The target is a bacterial DUF3253 domain-containing protein.

Target sequence: MRMAGTASEGEGMDEGGAGREGMRAEVLRLLSQGRPGTTMCPSEVARKLDPISWRRLMPEVRQAAVALADAGQVEVLQRGQVVDGRTARGPIRLRLR

Starting nanobody, numbered sequentially along the chain: QVKLQESGGGLVQPGESLTLSCAVSVRGSIFDYLGWYRQAPGKQREMVASINKAGKTHYLDSVKGRFTVSRDNTKNTVKLQMNSLKPEDTAIYYCNADRFIGDALVEYWGQGTQVTVSS

A model of the two together, with the target as the first chain:
Amino acid sequence: MRMAGTASEGEGMDEGGAGREGMRAEVLRLLSQGRPGTTMCPSEVARKLDPISWRRLMPEVRQAAVALADAGQVEVLQRGQVVDGRTARGPIRLRLR
Amino acid sequence: QVKLQESGGGLVQPGESLTLSCAVSVRGSIFDYLGWYRQAPGKQREMVASINKAGKTHYLDSVKGRFTVSRDNTKNTVKLQMNSLKPEDTAIYYCNADRFIGDALVEYWGQGTQVTVSS
């Protein structure tokens, strides 16, 4: 059953799960916790957001990463090169810009 | 080649315990994540427990306090101690191992072992 907890004071957005804006904020928060230049696989982001159901979050995490890249806040990387997250095929990494 | 072999499943009465074990055949690697998933008839496969390289664990809410996951990186094994078993724990239990090869997260799965808790 879904929790009705008060986790909102710790995260900023938690109303009924992640909306598009909420997911983007969470991805930014997680990327900001690393050292400058640190990259993360989208799976690592998803696992930090929901360690139990992370596989189901993967599409939303990737969608948020694309939106953040469009806004100039995140870079999507493939083999060390900045790429377009919409067209890239295969594994990617995320980095705070 | 990576092979995962589960053992320890069976038929038990409510309140009894089982220990599942999974041997992960691999040379020279420690997996980033090891864990257990389960699937009951007509339901989606769900994560039951996970444990990372550092030993940090996560559990499905309905099993917290009853199940304990552990790993032995020297033997490349992962175990699930299941206490106070209930009929709703009846499922096929799958061992899972994930590791990064380069940028890719690569997933490996066992064939599953049946756990049946009589009702």

All structures and binding outcomes here are computed predictions, not laboratory measurements.

## Trial 1: Position 96

The binder's Asn96, in the CDR3 loop, grazes the target's Arg55. What does N96D do?

Result: The variant is far inferior to the starting design by the score, and no reliable pose emerges. An acid near an arginine looks attractive, but the binder's Asp98 and Glu107 already pair with Arg55, so another may crowd negative charge together.

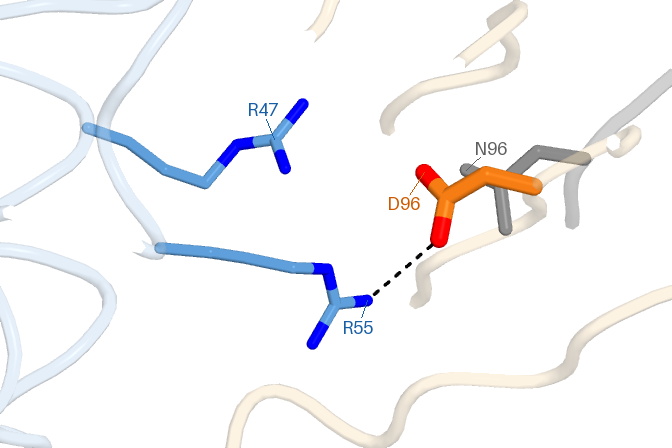
N96D beside the target's Arg47 and Arg55, with the old side chain gray, the new one orange and target residues blue. Each close-up shows one of several predicted models, with close polar atoms joined by dashes; the text counts only contacts that most of the models share.

## Trial 2: Positions 33, 98 and 104

The binder's Tyr33, in CDR1, rests on the target's Arg47. In CDR3, Asp98 forms salt bridges with Arg47 and Arg55, and Ala104 touches the target's Pro91. How does Y33F+D98K+A104W fare?

Result: By the score it is greatly inferior, with no dependable pose, so the starting design remains the running best. Lysine facing two arginines plausibly turns attraction into repulsion, though the lost hydroxyl or the bulky tryptophan could also contribute.

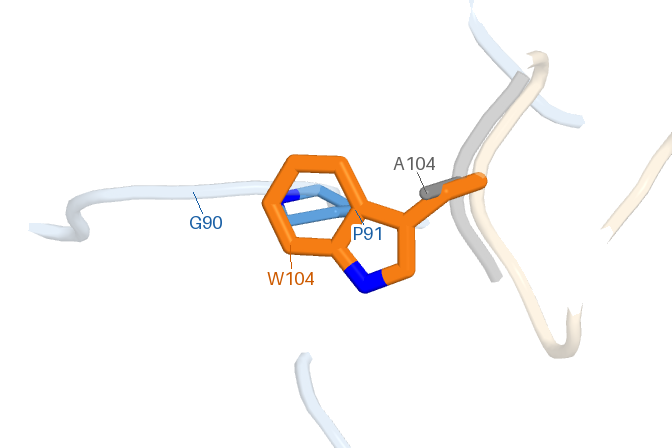
A104W, overlaid on the earlier pose, with the target's Gly90 and Pro91.

## Trial 3: Position 100

The binder's Phe100, in CDR3, lies against the target's Cys41 and Glu44. What follows from F100H?

Result: This swap is superior by the score and becomes the running best. His100 keeps only the Cys41 contact. The binder's Asp103 gains a hydrogen bond to the target's Arg79 backbone and packs against Pro91, while Asp98 loses its bridge to Arg55 and Glu107 stops packing on that arginine. The smaller, more polar ring may let CDR3 settle differently, with gains that outweigh the losses.

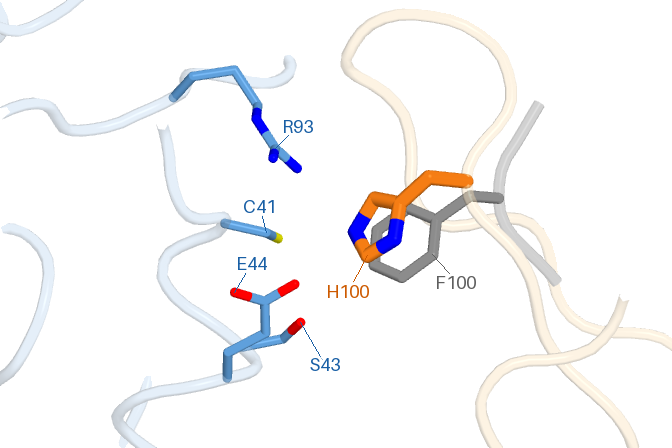
F100H with the target's Cys41, Ser43, Glu44 and Arg93.

## Trial 4: Positions 58 and 59

In the binder's CDR2, His58 sits against the target's Pro51, and Tyr59 brushes the target's Ile52. How does H58A+Y59I compare?

Result: The pair is superior by the score and is carried forward. Ala58 still meets Pro51 and Ile59 still brushes Ile52, so the contacts do not explain the gain. Smaller nonpolar side chains may suit this hydrophobic target loop, but neither swap can be credited alone.

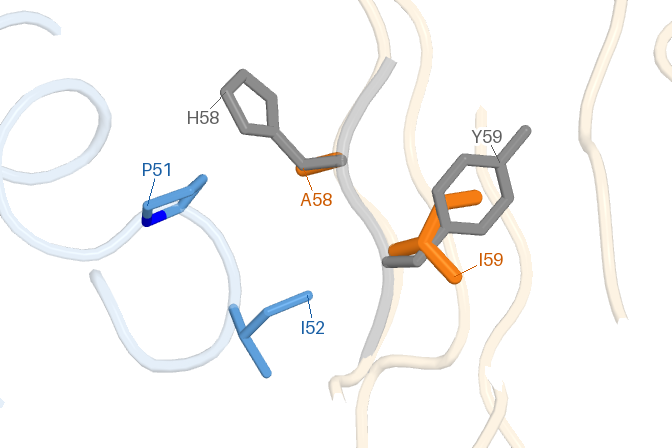
H58A+Y59I beside the target's Pro51 and Ile52.

## Trial 5: Positions 98 and 107

In the binder's CDR3, Asp98 pairs with the target's Arg47, and Glu107 with Arg55. What happens with D98G+E107Y?

Result: No convincing pose is found for a design that is far inferior by the score. Neither replacement is charged, so both helical arginines probably lose their salt bridges.

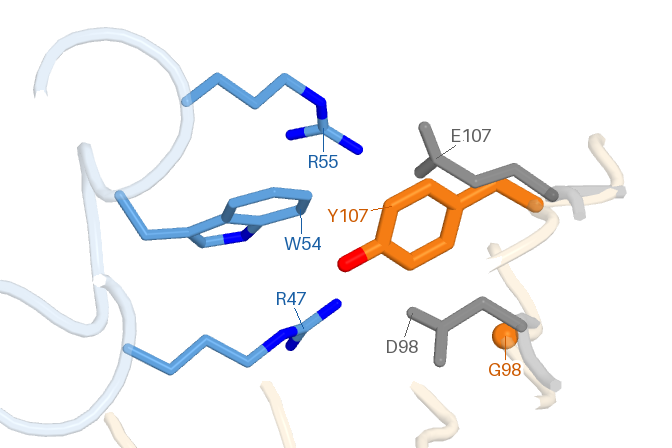
D98G+E107Y, overlaid on the earlier pose, with the target's Arg47, Trp54 and Arg55.

## Trial 6: Position 103

The binder's Asp103 hydrogen-bonds to the target's Arg79 backbone and lies against Pro91 and Arg93. What is the effect of D103V?

Result: The swap is markedly inferior by the score. The nanobody adopts a different pose, where Val103 touches the target's Arg62, Val66 and Gly85 and forms a backbone-to-backbone hydrogen bond with Gly85. Valine's side chain cannot hydrogen-bond, which suggests that the aspartate helps fix the earlier placement.

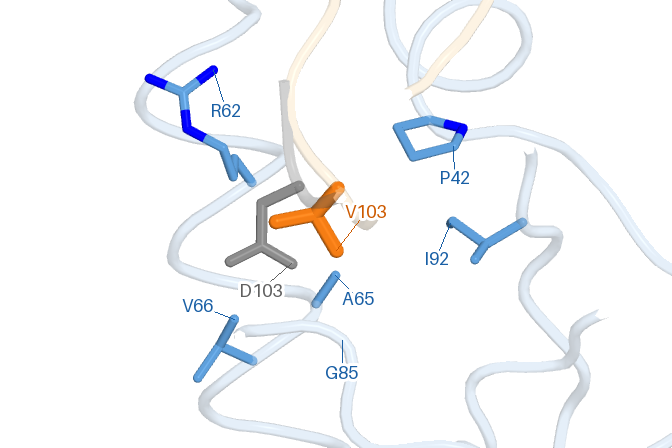
D103V, with the old binder overlaid on the new pose, near the target's Arg62, Val66 and Gly85.

## Trial 7: Positions 34, 96 and 107

In the running best, the binder's Leu34 (CDR1) and Asn96 make no consistent target contact, while Glu107 pairs with the target's Arg55. Where does L34M+N96Q+E107D stand?

Result: Superior by the score, it takes over as the running best. Asp107 preserves the salt bridge, Gln96 lightly touches Arg55, and Met34 has no regular target contact. The binder's framework Tyr37 stops packing against Arg55. The shorter acid may hold the arginine in a better position, but the gain belongs to the three swaps together.

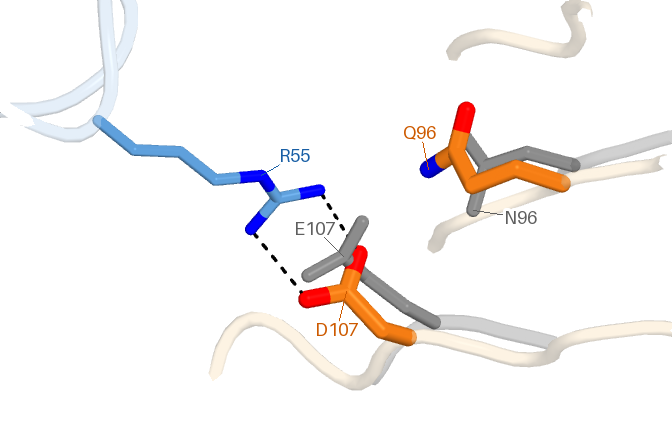
N96Q and E107D around the target's Arg55.

## Trial 8: Position 98

The binder's Asp98 forms a salt bridge with the target's Arg47. What does D98E change?

Result: By the score, the variant is inferior and is not kept. Glu98 reaches both Arg47 and Arg55, so the contacts alone do not account for the decline. The longer side chain may cost more flexibility to pin down, or compete with the binder's Asp107 for Arg55.

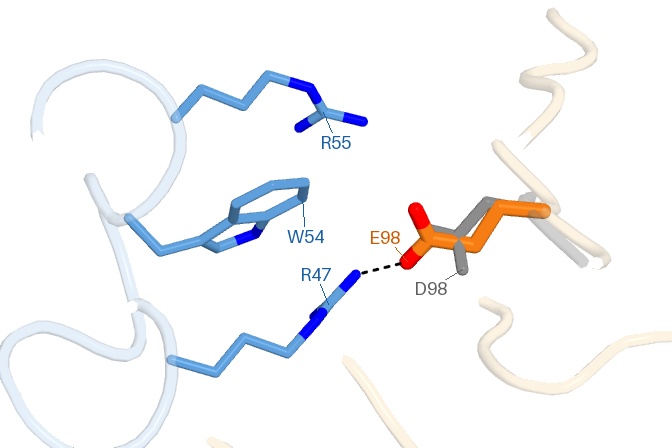
D98E with the target's Arg47, Trp54 and Arg55.

## Trial 9: Positions 98 and 105

Asp98 pairs with the target's Arg47, and Leu105, also in the binder's CDR3, leans on the target's Trp54. How does D98P+L105I perform?

Result: It proves much inferior by the score and yields no trustworthy pose. Proline removes the charge and restricts the backbone, either of which could be costly. Isoleucine's share is unknown.

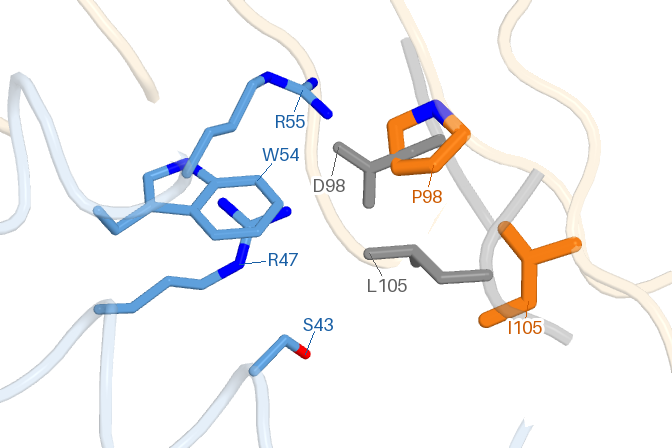
D98P+L105I, overlaid on the earlier pose, with the target's Arg47, Trp54 and Arg55.

## Trial 10: Positions 59, 98 and 105

The binder's Ile59 skims the target's Ile52, while Asp98 meets Arg47 and Leu105 meets Trp54. What comes of I59F+D98K+L105I?

Result: The pose becomes uncertain, and the design is far inferior by the score. As in trial 2, a positive lysine facing Arg47 is the likeliest cause, although it is again not tested alone.

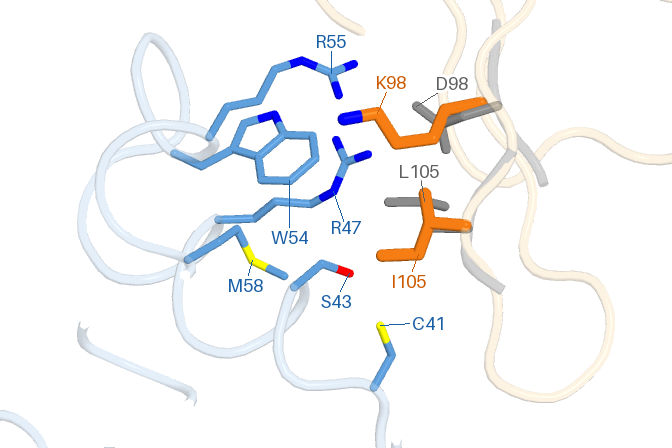
D98K and L105I, overlaid on the earlier pose, near the target's Arg47, Trp54 and Arg55.

## Trial 11: Position 33

The binder's Tyr33 rests on the target's Arg47 and, in the running best, also hydrogen-bonds to the target's Glu44. How does Y33Q fare?

Result: This single swap is greatly inferior by the score, leaving no reliable pose. Glutamine can form hydrogen bonds, but it probably lacks both the reach to Glu44 and the broad, flat face that tyrosine offers the arginine.

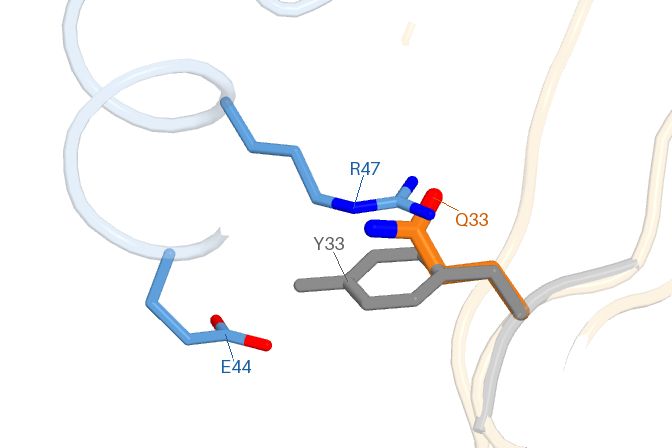
Y33Q, overlaid on the earlier pose, with the target's Glu44 and Arg47.

## Trial 12: Positions 33, 100 and 105

The binder's Tyr33 engages the target's Glu44 and Arg47, His100 touches Cys41, and Leu105 touches Trp54. What does Y33F+H100Y+L105F do?

Result: By the score, it is inferior by a wide margin, and its placement is unresolved. Phenylalanine at 33 lacks the hydroxyl for Glu44, and the larger side chains at 100 and 105 may crowd CDR3. These effects cannot be separated.

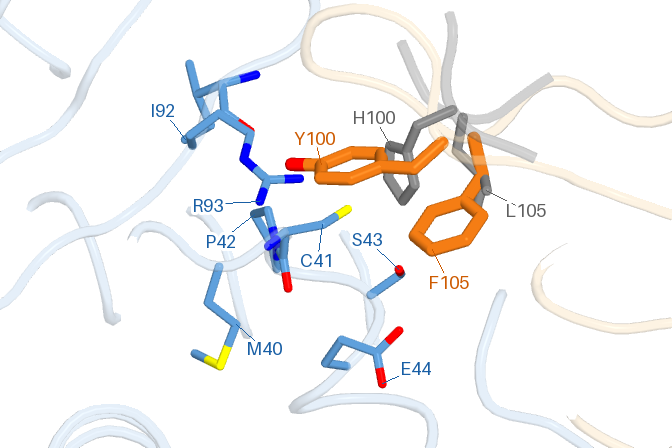
H100Y and L105F, overlaid on the earlier pose, near the target's Cys41, Glu44 and Arg93.

## Trial 13: Positions 33 and 98

The binder's Tyr33 and Asp98 both contact the target's Arg47, with Tyr33 also bonding to Glu44. How does Y33L+D98Y compare?

Result: The combination is far inferior by the score and has no credible pose. Arg47 would lose its salt bridge and its original aromatic partner together, and a tyrosine at 98 apparently does not compensate.

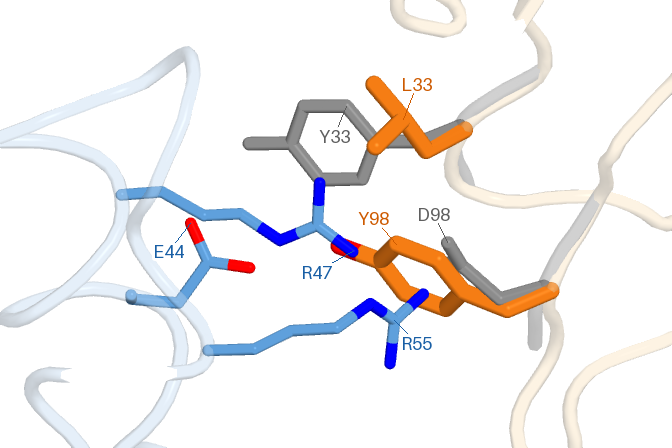
Y33L+D98Y, overlaid on the earlier pose, with the target's Glu44, Arg47 and Arg55.

## Trial 14: Positions 33 and 105

The binder's Tyr33 spans the target's Glu44 and Arg47, while Leu105 lies against Trp54. What follows from Y33W+L105P?

Result: No settled pose appears, and the variant is heavily inferior by the score. Tryptophan is aromatic but places its hydrogen-bond donor differently, while proline could bend CDR3 away from Trp54. Either might be responsible.

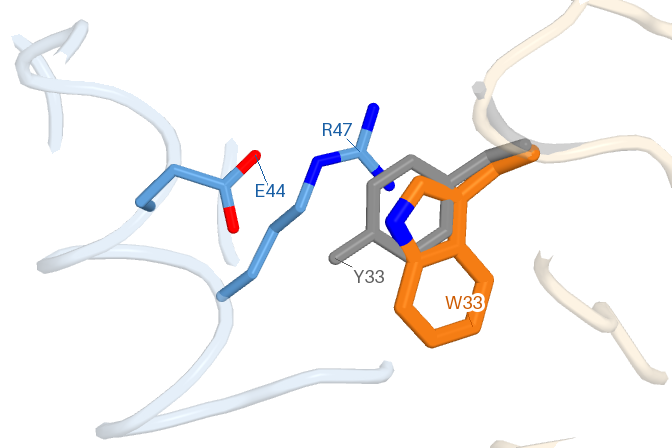
Y33W, overlaid on the earlier pose, with the target's Glu44 and Arg47.

## Trial 15: Positions 33 and 59

The binder's Tyr33 contacts the target's Glu44 and Arg47, and Ile59 just reaches Ile52. What happens with Y33D+I59L?

Result: This design is much inferior by the score, without a dependable pose. Aspartate might attract Arg47, but it removes the ring and could repel Glu44. That seems a likelier cause than the conservative swap at 59.

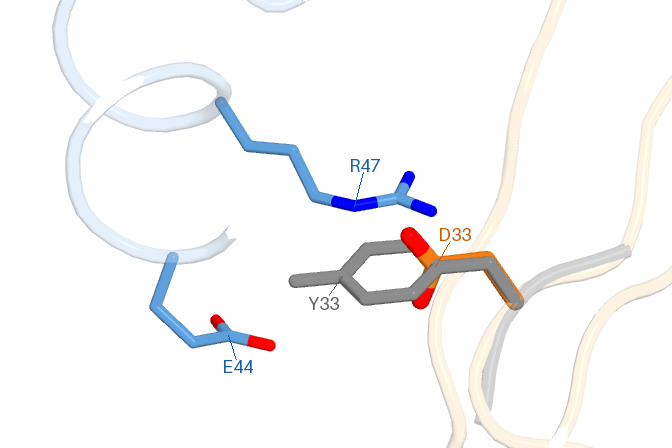
Y33D, overlaid on the earlier pose, beside the target's Glu44 and Arg47.

## Trial 16: Position 107

The binder's Asp107 forms a salt bridge with the target's Arg55. What is the effect of D107Q?

Result: By the score it is far inferior, and the pose is uncertain. Glutamine is about the size of the glutamate that served here earlier, so the missing charge is the probable cause.

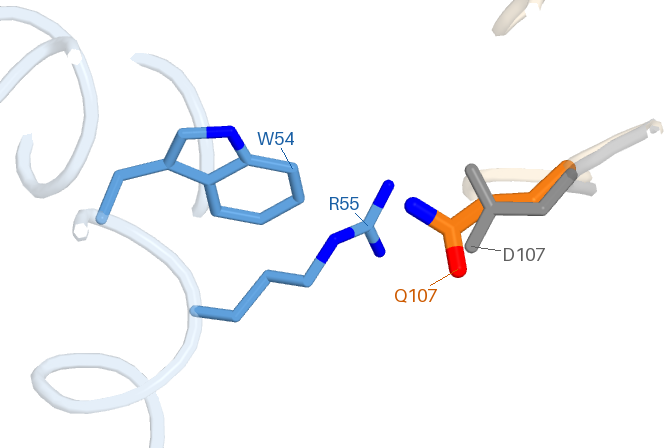
D107Q, overlaid on the earlier pose, with the target's Trp54 and Arg55.

## Trial 17: Position 107

The running best retains the pairing of its Asp107 with the target's Arg55. How does D107G perform?

Result: Glycine is also greatly inferior by the score and gives no reliable pose. It may loosen the loop, but what it shares with glutamine is the inability to form a salt bridge.

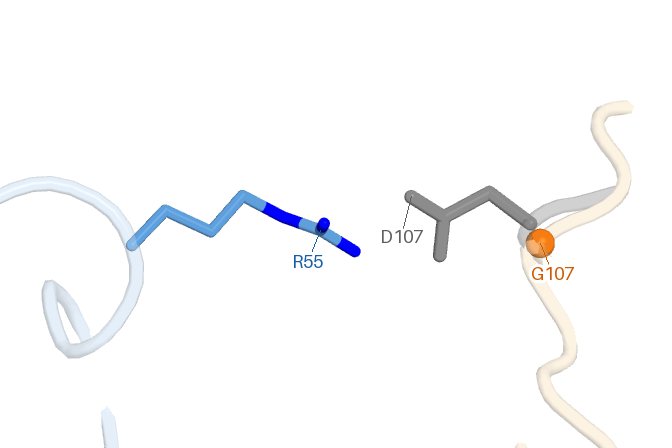
D107G, overlaid on the earlier pose, beside the target's Arg55.

## Trial 18: Position 98

The binder's Asp98 pairs with the target's Arg47. What does D98N do?

Result: The variant is sharply inferior by the score, with no convincing pose. Asparagine nearly matches aspartate in shape, making this the clearest sign that position 98 needs negative charge. Glutamate, which keeps the charge, costs less.

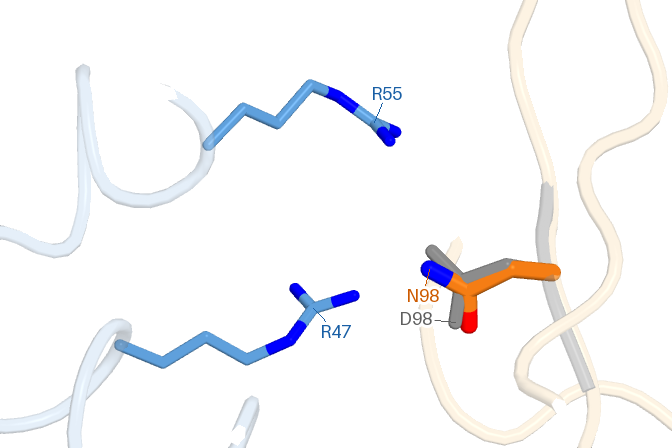
D98N, overlaid on the earlier pose, with the target's Arg47 and Arg55.

## Trial 19: Positions 33, 98 and 107

The binder's Tyr33 contacts the target's Glu44 and Arg47, Asp98 pairs with Arg47, and Asp107 with Arg55. Where does Y33F+D98N+D107G stand?

Result: It is far inferior by the score and lacks a trustworthy pose. D98N and D107G each do that alone, presumably by breaking a salt bridge, so little can be inferred about Y33F.

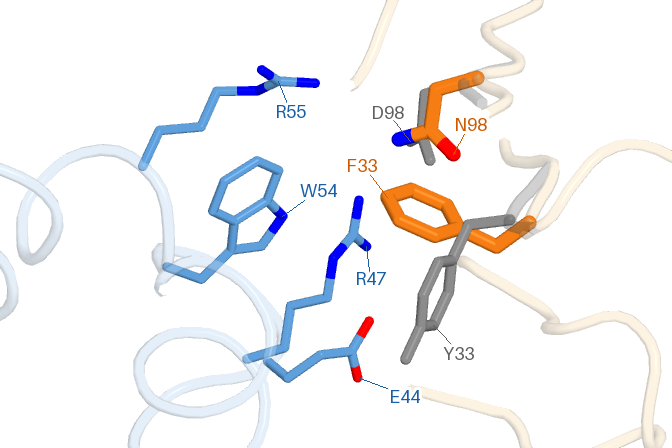
Y33F and D98N, overlaid on the earlier pose, near the target's Glu44, Arg47 and Arg55.

## What the predictions favor

The overall best comes from trial 7 and carries L34M+H58A+Y59I+N96Q+F100H+E107D. It is far superior to the start by the score, and its interface is predicted with moderate confidence.

Final sequence: QVKLQESGGGLVQPGESLTLSCAVSVRGSIFDYMGWYRQAPGKQREMVASINKAGKTAILDSVKGRFTVSRDNTKNTVKLQMNSLKPEDTAIYYCQADRHIGDALVDYWGQGTQVTVSS

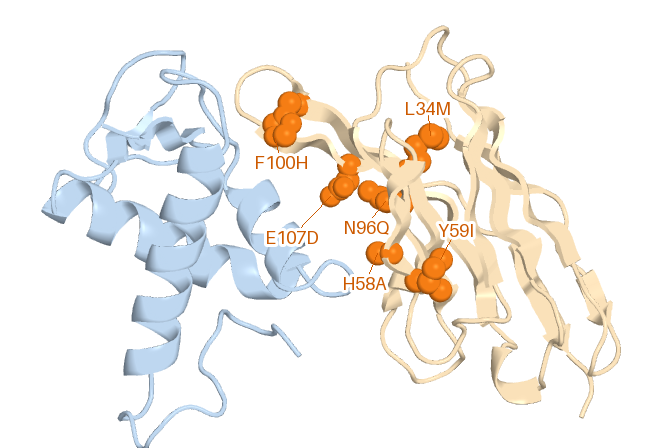
The final complex, with the target pale blue, the binder pale orange and side chains that differ from the start as orange spheres.

Above all, the predictions favor two binder acids facing the target's helical arginines: Asp98 for Arg47, and an acid at 107 for Arg55. They also favor tyrosine at binder position 33, with its ring on Arg47 and its hydroxyl toward the target's Glu44, and aspartate at 103, bonded to the target's Arg79 backbone. At 100, histidine is preferred to phenylalanine beside the target's Cys41.

Nonpolar binder residues complete the modelled interface, though none is tested alone: Ala58 on the target's Pro51, Met47 on Ile52, Ala104 on Pro91 and Leu105 on Trp54. The binder's Tyr37 adds a hydrogen bond to Arg55, while its Lys56 sits near the target's Lys48, a possible repulsion that remains untested.

The predictions argue against neutralizing or reversing the charge at binder position 98, neutralizing 107, replacing Tyr33, or putting valine at 103. Extra charge pairing is not automatically helpful either, since both an added acid at 96 and a longer one at 98 are disfavored.